The target was YesS from Trichococcus, a helix-turn-helix transcriptional regulator, and the sequence used may cover just one domain. The site was a loop and its neighboring helices, and the binder was an antibody Fv. All structures and binding outcomes here were computed, with nothing measured in a lab.

Target sequence: MELARTFEEETKGQQLHQNQVVTEALAIIEKDYRTLSLEMLAQQLGFNKNYLGNLIKKETGDTFKQLLQRQRMLHAHHLLLYSNYSMEEISEEIGYLDTSYFFRSFKKTHGKTPGQIREEALHRDL

Starting design: VH: QVQLVQSGAEVKKPGASVKVSCKASGYTFTDYLINWVRQAPGQGLEWMGEINPWDGDTYYDEKFQGRVTMTRDTSISTAYMELSRLRSDDTAVYYCARGEIDISQPKVYWGQGTTVTVSS VL: DIQMTQSPSFLSASVGDRVTITCRASQSIGSQLAWYQQKPEKAPKRLIYKASTLASGVPSRFSGSGSGTEFTLTISSLQPEDFATYYCQQTLFLPYTFGQGTKLEIK

In silico complex, binder last:
Amino acid sequence: MELARTFEEETKGQQLHQNQVVTEALAIIEKDYRTLSLEMLAQQLGFNKNYLGNLIKKETGDTFKQLLQRQRMLHAHHLLLYSNYSMEEISEEIGYLDTSYFFRSFKKTHGKTPGQIREEALHRDL
Amino acid sequence: QVQLVQSGAEVKKPGASVKVSCKASGYTFTDYLINWVRQAPGQGLEWMGEINPWDGDTYYDEKFQGRVTMTRDTSISTAYMELSRLRSDDTAVYYCARGEIDISQPKVYWGQGTTVTVSS
Amino acid sequence: DIQMTQSPSFLSASVGDRVTITCRASQSIGSQLAWYQQKPEKAPKRLIYKASTLASGVPSRFSGSGSGTEFTLTISSLQPEDFATYYCQQTLFLPYTFGQGTKLEIK
Repeated sequence: MELARTFEEETKGQQLHQNQVVTEALAIIEKDYRTLSLEMLAQQLGFNKNYLGNLIKKETGDTFKQLLQRQRMLHAHHLLLYSNYSMEEISEEIGYLDTSYFFRSFKKTHGKTPGQIREEALHRDL
Repeated sequence: QVQLVQSGAEVKKPGASVKVSCKASGYTFTDYLINWVRQAPGQGLEWMGEINPWDGDTYYDEKFQGRVTMTRDTSISTAYMELSRLRSDDTAVYYCARGEIDISQPKVYWGQGTTVTVSS
Repeated sequence: DIQMTQSPSFLSASVGDRVTITCRASQSIGSQLAWYQQKPEKAPKRLIYKASTLASGVPSRFSGSGSGTEFTLTISSLQPEDFATYYCQQTLFLPYTFGQGTKLEIK
């Protein structure tokens, strides 16, 4: 009884800690997506990079880079709708050095090119 | 440390194919594009194409369309470039490089190069 | 495809000289341009990205400028280790084409 309860409490405590770490990681990704690396995130949270990367993948189903890309695509979409930034300016603002990679990733994520999204937004104002 | 280690030198006859490997270590292989660049003797750098190791998506320079195939094996963190129907003007050093896609990882890493000699 | 044309193709200079290499794109590439240095039998080394940003560990005597279609690489005071071939590369539109190169030799 006592030993079994102690083991259950330790296992439950470990899972709660892991959930809390991943929740904190996701919040940092959402805020700092532009410049964040997994190494920086791991250092900020006090973990080994490989451990944190594996934990994020285990708990969310996505790698750190996939989560980072998701945030970048969301903010790119916002900039397309609500700014007059060029495609190069948007790419840089969301943290991409490779603008062509941004275009391909955006289309894969949103089903349309950045230009198509902006053109549709301009017609919406009419 | 990030490292890209390429397969050894190759000597081929015209009409053959060559497959160069590029083994990555020190980072999450699927998180970064791999570029292939070649350089003929005494000539400049020539961008050939790229692969996204995550999904295997590729883009090839038009000059190589139909002759080049870029693949990867994520289980061993290795990218491959295969060039078919070789000609003497395909004699070059072939490089893989980890493509830079964001400002959080601004460094570019190159393999040591693989010499491919095509002669009769 | 975007064509990248460097000038000069060949440059002879002395240690201590100020050296400028020009790269011209066939269409606007914004600031999406990198500069590479290559020594014989070595892989290229990136010096500059986004036209003017110095890569980590690159000496401050190297600088880049320009946008649109015209770009320059400047070495403010040439050192013996700077004798190499220099390439520009546009990084905006696939395929990411290189310039033909500028060979910098000691005078």

Numbering runs sequentially along each chain. Binder residues are marked VH or VL, and unmarked residues belong to the target.

The target's loop, Gly95 to Asp98, led into a helix bearing Thr99, Ser100, Tyr101, Phe103, Arg104 and Lys108. Nearby lay acidic Glu88 and Glu92 and basic Lys65 and Arg72. Each variant was built on and compared with the working design, the best one up to that point.

## Variant 1: VH E100P

VH E100P, in CDR-H3, was superior by the score and became the working design. The glutamate had rested against Leu97, whereas proline only grazed Leu97 and Asp98. Next door, VH Ile101 gained contact with Tyr96 and a backbone hydrogen bond to Asp98, although some contacts elsewhere were lost. Proline restricts the backbone, so it may have helped by shaping the loop.

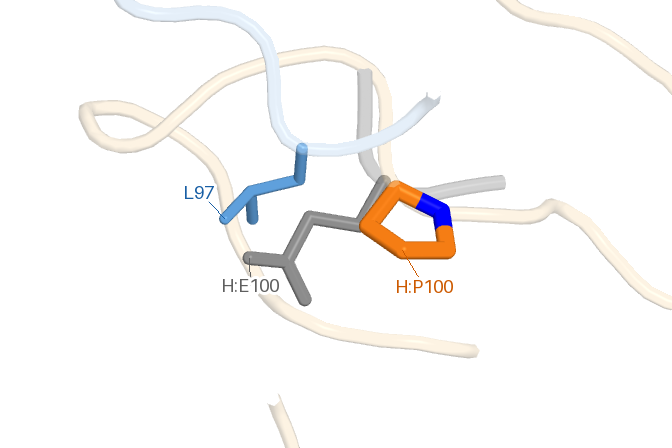
VH E100P beside Leu97, with the old side chain in gray, the new one in orange and the target in blue. Each close-up shows one of several predicted models, with close polar atoms joined by dashes; the description keeps to bonds found in a majority of the models.

## Variant 2: VL L92Y

The CDR-L3 substitution VL L92Y proved far superior by the score and was kept. Like leucine, tyrosine touched Thr99 and hydrogen-bonded to Ser100 through its backbone, but it also reached Phe103. In CDR-L1, VL Ser31 gained a hydrogen bond to Glu88, and VL Gln32 gained one to the Leu97 backbone. The aromatic ring probably covered the exposed phenylalanine and helped seat the light chain.

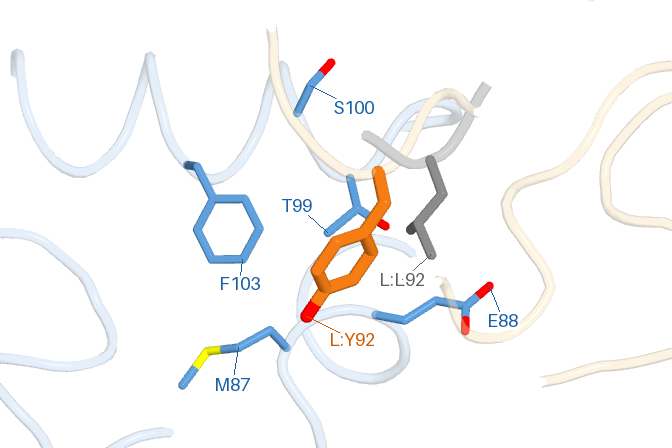
VL L92Y with target Met87, Glu88, Thr99, Ser100 and Phe103.

## Variant 3: VH P100Y

With VH P100Y, the design was far inferior by the score, so proline stayed. Tyrosine lay against Leu97, as proline now did, but VH Asp57 lost its salt bridge to Arg104, and VL Gln32 traded contacts with Asp98 and Thr99 for one with Glu88. A bulky ring was apparently no substitute for a constrained backbone.

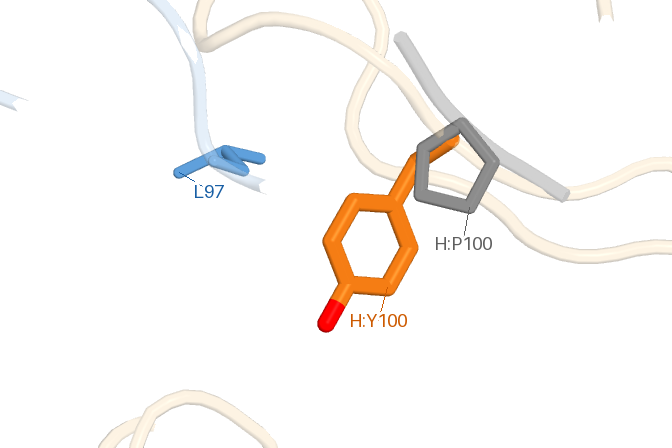
VH P100Y next to target Leu97.

## Variant 4: VL L94I

VL L94I came out inferior by the score and was dropped. Leucine at this CDR-L3 position had touched Ser100, while isoleucine leaned on Arg104. Nearby, VL Thr91 lost its contacts with Asp98 and Ser100. Branching closer to the backbone may have disturbed the fit of the loop.

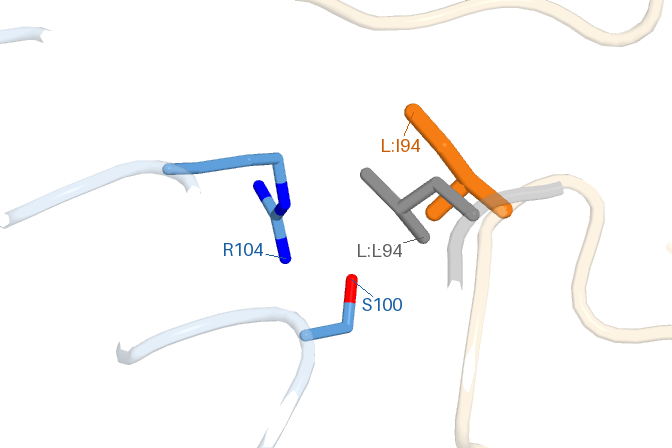
VL L94I with target Ser100 and Arg104.

## Variant 5: VH D55W and I103L

Together, VH D55W and I103L were far inferior by the score, and neither was retained. In CDR-H2, tryptophan replaced a salt bridge to Lys108 with simple packing. In CDR-H3, leucine kept the contacts with Gly95 and Leu97 but touched Arg34 and Thr35 instead of Glu92. Losing the charge pair was a plausible cost, though the two effects could not be separated.

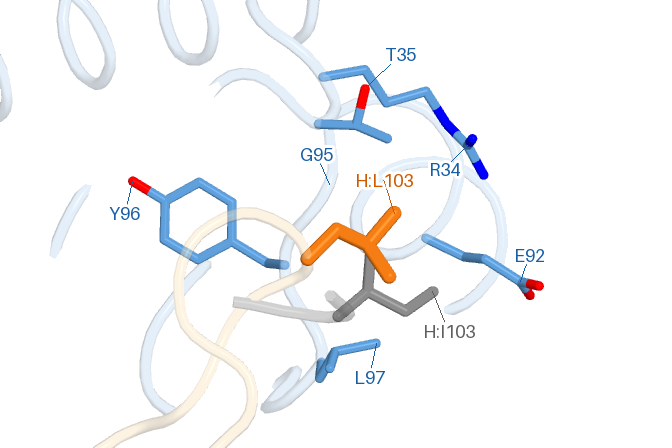
VH I103L among target Arg34, Thr35, Glu92, Gly95, Tyr96 and Leu97.

## Variant 6: VH D102E and S104T

The CDR-H3 pair VH D102E and S104T was superior by the score, and both entered the working design. Glutamate preserved aspartate's salt bridge to Arg72, and threonine settled against Thr35, which serine had only brushed. VL Gln32 also gained a hydrogen bond to Glu88. The longer acid, the added methyl group or both could have helped.

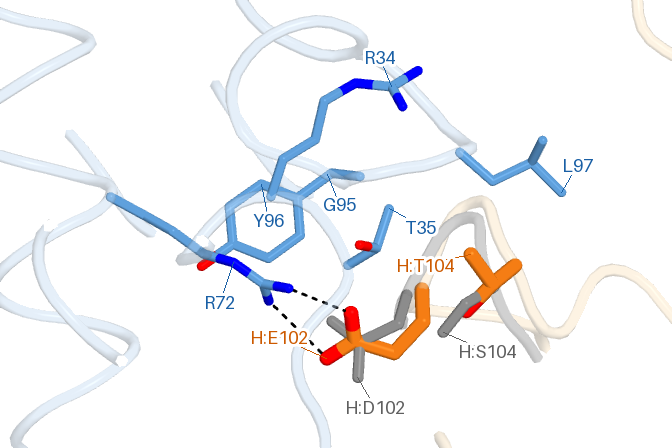
VH D102E and S104T with target Arg34, Thr35, Arg72 and Gly95 to Leu97.

## Variant 7: VH E102P

By the score, VH E102P was far inferior, and it was discarded. The salt bridge to Arg72 vanished, leaving only glancing contact with Gly95 and Leu97. Proline offered the arginine no charge and may also have imposed an unsuitable bend.

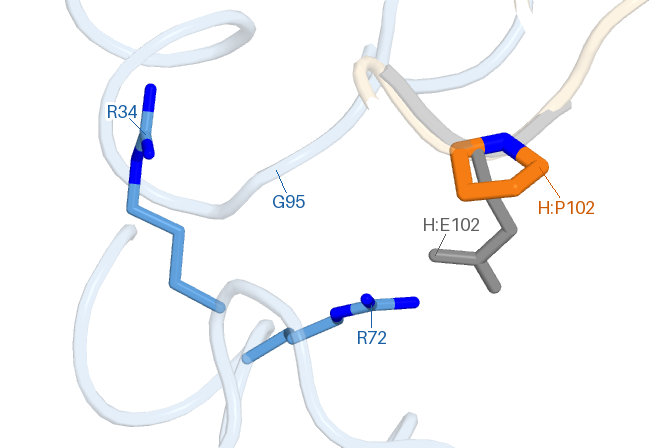
VH E102P near target Arg34, Arg72 and Gly95.

## Variant 8: VL T91L

VL T91L, in CDR-L3, was also far inferior by the score and was set aside. Threonine had sat against Asp98 and shared a backbone hydrogen bond with Ser100, whereas leucine made no lasting target contact. VH Asp57 and VH Tyr59 both lost hold of Arg104, suggesting that the larger side chain shifted the wider interface.

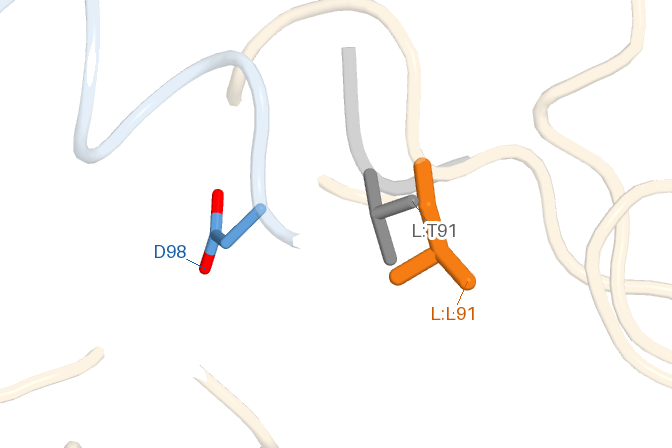
VL T91L beside target Asp98.

## Variant 9: VH E102G

VH E102G gave a design inferior by the score, so glutamate remained. Like proline, glycine gave up the Arg72 salt bridge and merely skimmed Gly95 and Leu97. Setbacks with both a rigid and a flexible residue pointed to the missing acidic side chain as the shared cause.

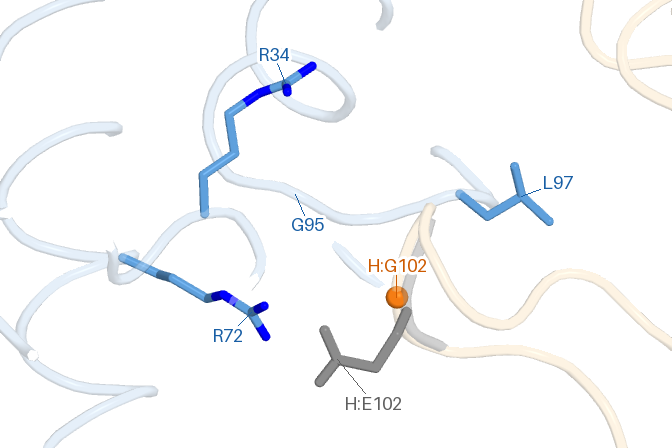
VH E102G with target Arg34, Arg72, Gly95 and Leu97.

## Variant 10: VL S31G

VL S31G was about level by the score and was not adopted. Serine had hydrogen-bonded to Glu88 through both side chain and backbone, and glycine kept the backbone bond. The hydroxyl therefore seemed dispensable, perhaps because water could take its place.

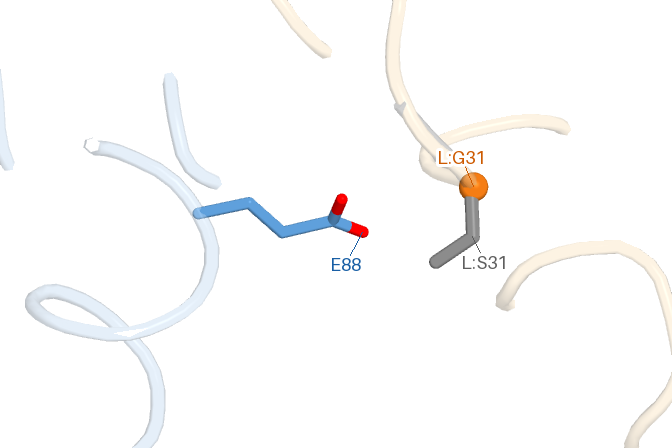
VL S31G beside target Glu88.

## Variant 11: VL T91Y

The variant carrying VL T91Y was inferior by the score and went no further. Tyrosine maintained contact with Asp98 but lost the backbone hydrogen bond with Ser100, and the same two VH contacts with Arg104 disappeared as with leucine. Both results suggested that a small residue here let the backbone approach the target.

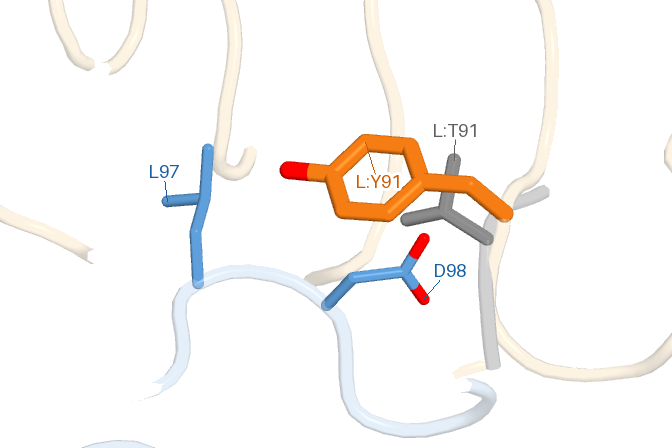
VL T91Y with target Leu97 and Asp98.

## Variant 12: VH P100E

Restoring the starting residue with VH P100E was far inferior by the score, and proline again stayed. Glutamate still touched Leu97, but VH Trp54 moved from Lys65 to Gln66, and VH Asp57 parted from Arg104. All three residues tried here could reach Leu97, so proline's advantage more likely lay in loop shape.

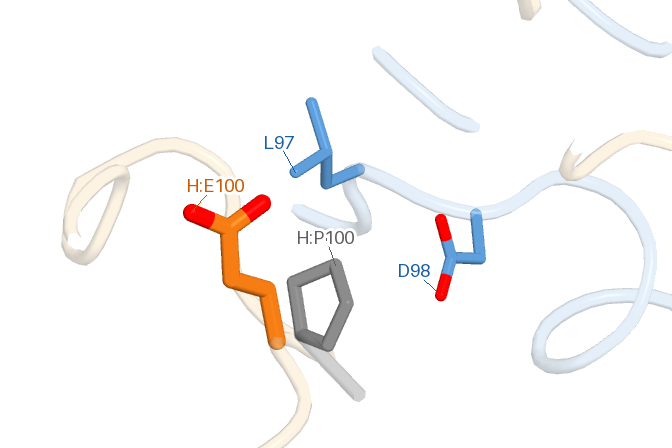
VH P100E near target Leu97 and Asp98.

## Variant 13: VH P106M

VH P106M, later in CDR-H3, ranked far inferior by the score and was rejected. Proline had made only faint contact with Leu97, and methionine found no stable partner. VH Ile103 slipped off Leu97 toward Arg34 and Tyr96, hinting that this proline also supported the loop.

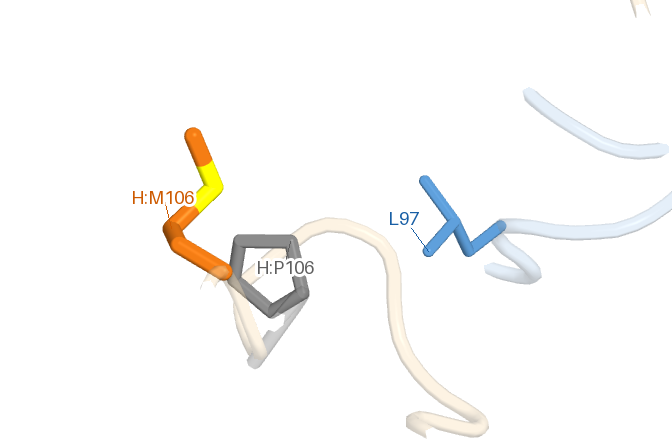
VH P106M with target Leu97.

## Variant 14: VH Y59Q and P106L

Combining VH Y59Q and P106L was inferior by the score, leaving the working design unchanged. In CDR-H2, glutamine lay against Arg104 as tyrosine had. Leucine lost proline's light touch on Leu97, and VH Ile103 again left that residue. This echoed the methionine variant, but the CDR-H2 substitution's share remained unknown.

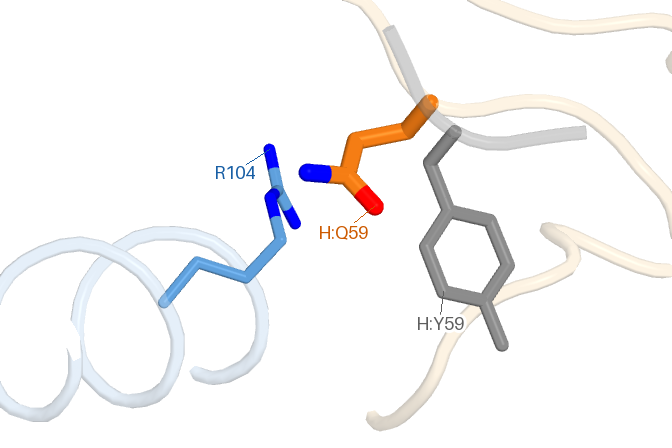
VH Y59Q beside target Arg104.

## Variant 15: VH T30E and D57I

VH T30E with D57I roughly tied the working design by the score and was not carried forward. In CDR-H1, glutamate kept threonine's backbone hydrogen bond to Lys65. In CDR-H2, isoleucine gave up salt bridges to Arg104 and Lys108 and simply rested on the lysine. The contacts did not explain the tie. Either the substitutions offset each other, or those bridges mattered less than the repeated loss of the Arg104 bridge in inferior variants had suggested.

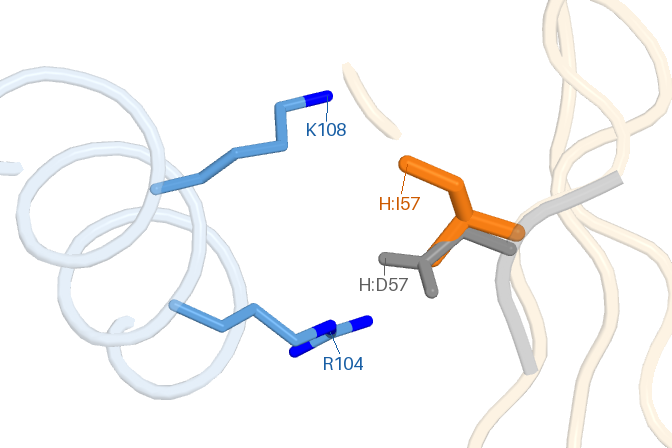
VH D57I with target Arg104 and Lys108.

## What the predictions favored

The best design was variant 6, carrying VH E100P, D102E and S104T with VL L92Y. It was far superior to the start by the score, and its interface was predicted with confidence.

Final design: VH: QVQLVQSGAEVKKPGASVKVSCKASGYTFTDYLINWVRQAPGQGLEWMGEINPWDGDTYYDEKFQGRVTMTRDTSISTAYMELSRLRSDDTAVYYCARGPIEITQPKVYWGQGTTVTVSS VL: DIQMTQSPSFLSASVGDRVTITCRASQSIGSQLAWYQQKPEKAPKRLIYKASTLASGVPSRFSGSGSGTEFTLTISSLQPEDFATYYCQQTYFLPYTFGQGTKLEIK

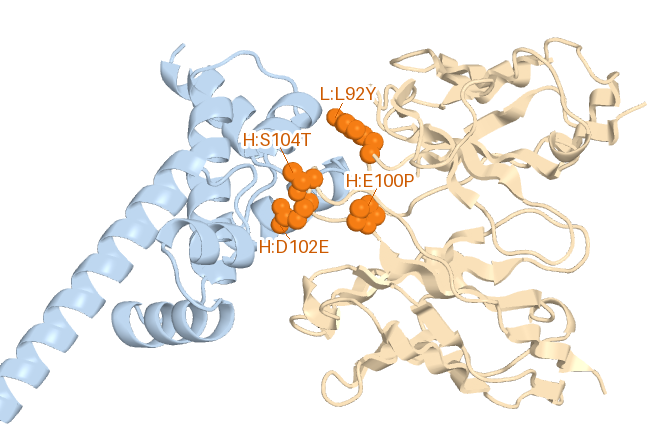
The final complex, with the target in pale blue, the binder in pale orange and side chains that differ from the start as orange spheres.

The predictions favored a binder that surrounded Leu97 and paired with the target's backbone. Hydrophobic VH Ile101 and VH Ile103 made backbone hydrogen bonds with Leu97 and Gly95, while VL Tyr49 and VL Lys50 also covered Leu97. CDR-H3 did best with prolines at VH 100 and 106 and an acid at VH 102 facing Arg72.

Along the adjoining helix, the preferred residues were a small threonine at VL 91, an aromatic tyrosine at VL 92 reaching Phe103, and leucine over isoleucine at VL 94. Acidic CDR-H2 residues met Arg104 and Lys108, although not every salt bridge appeared necessary. The predictions argued against replacing either CDR-H3 proline, removing the charge opposite Arg72 or adding bulk at VL 91.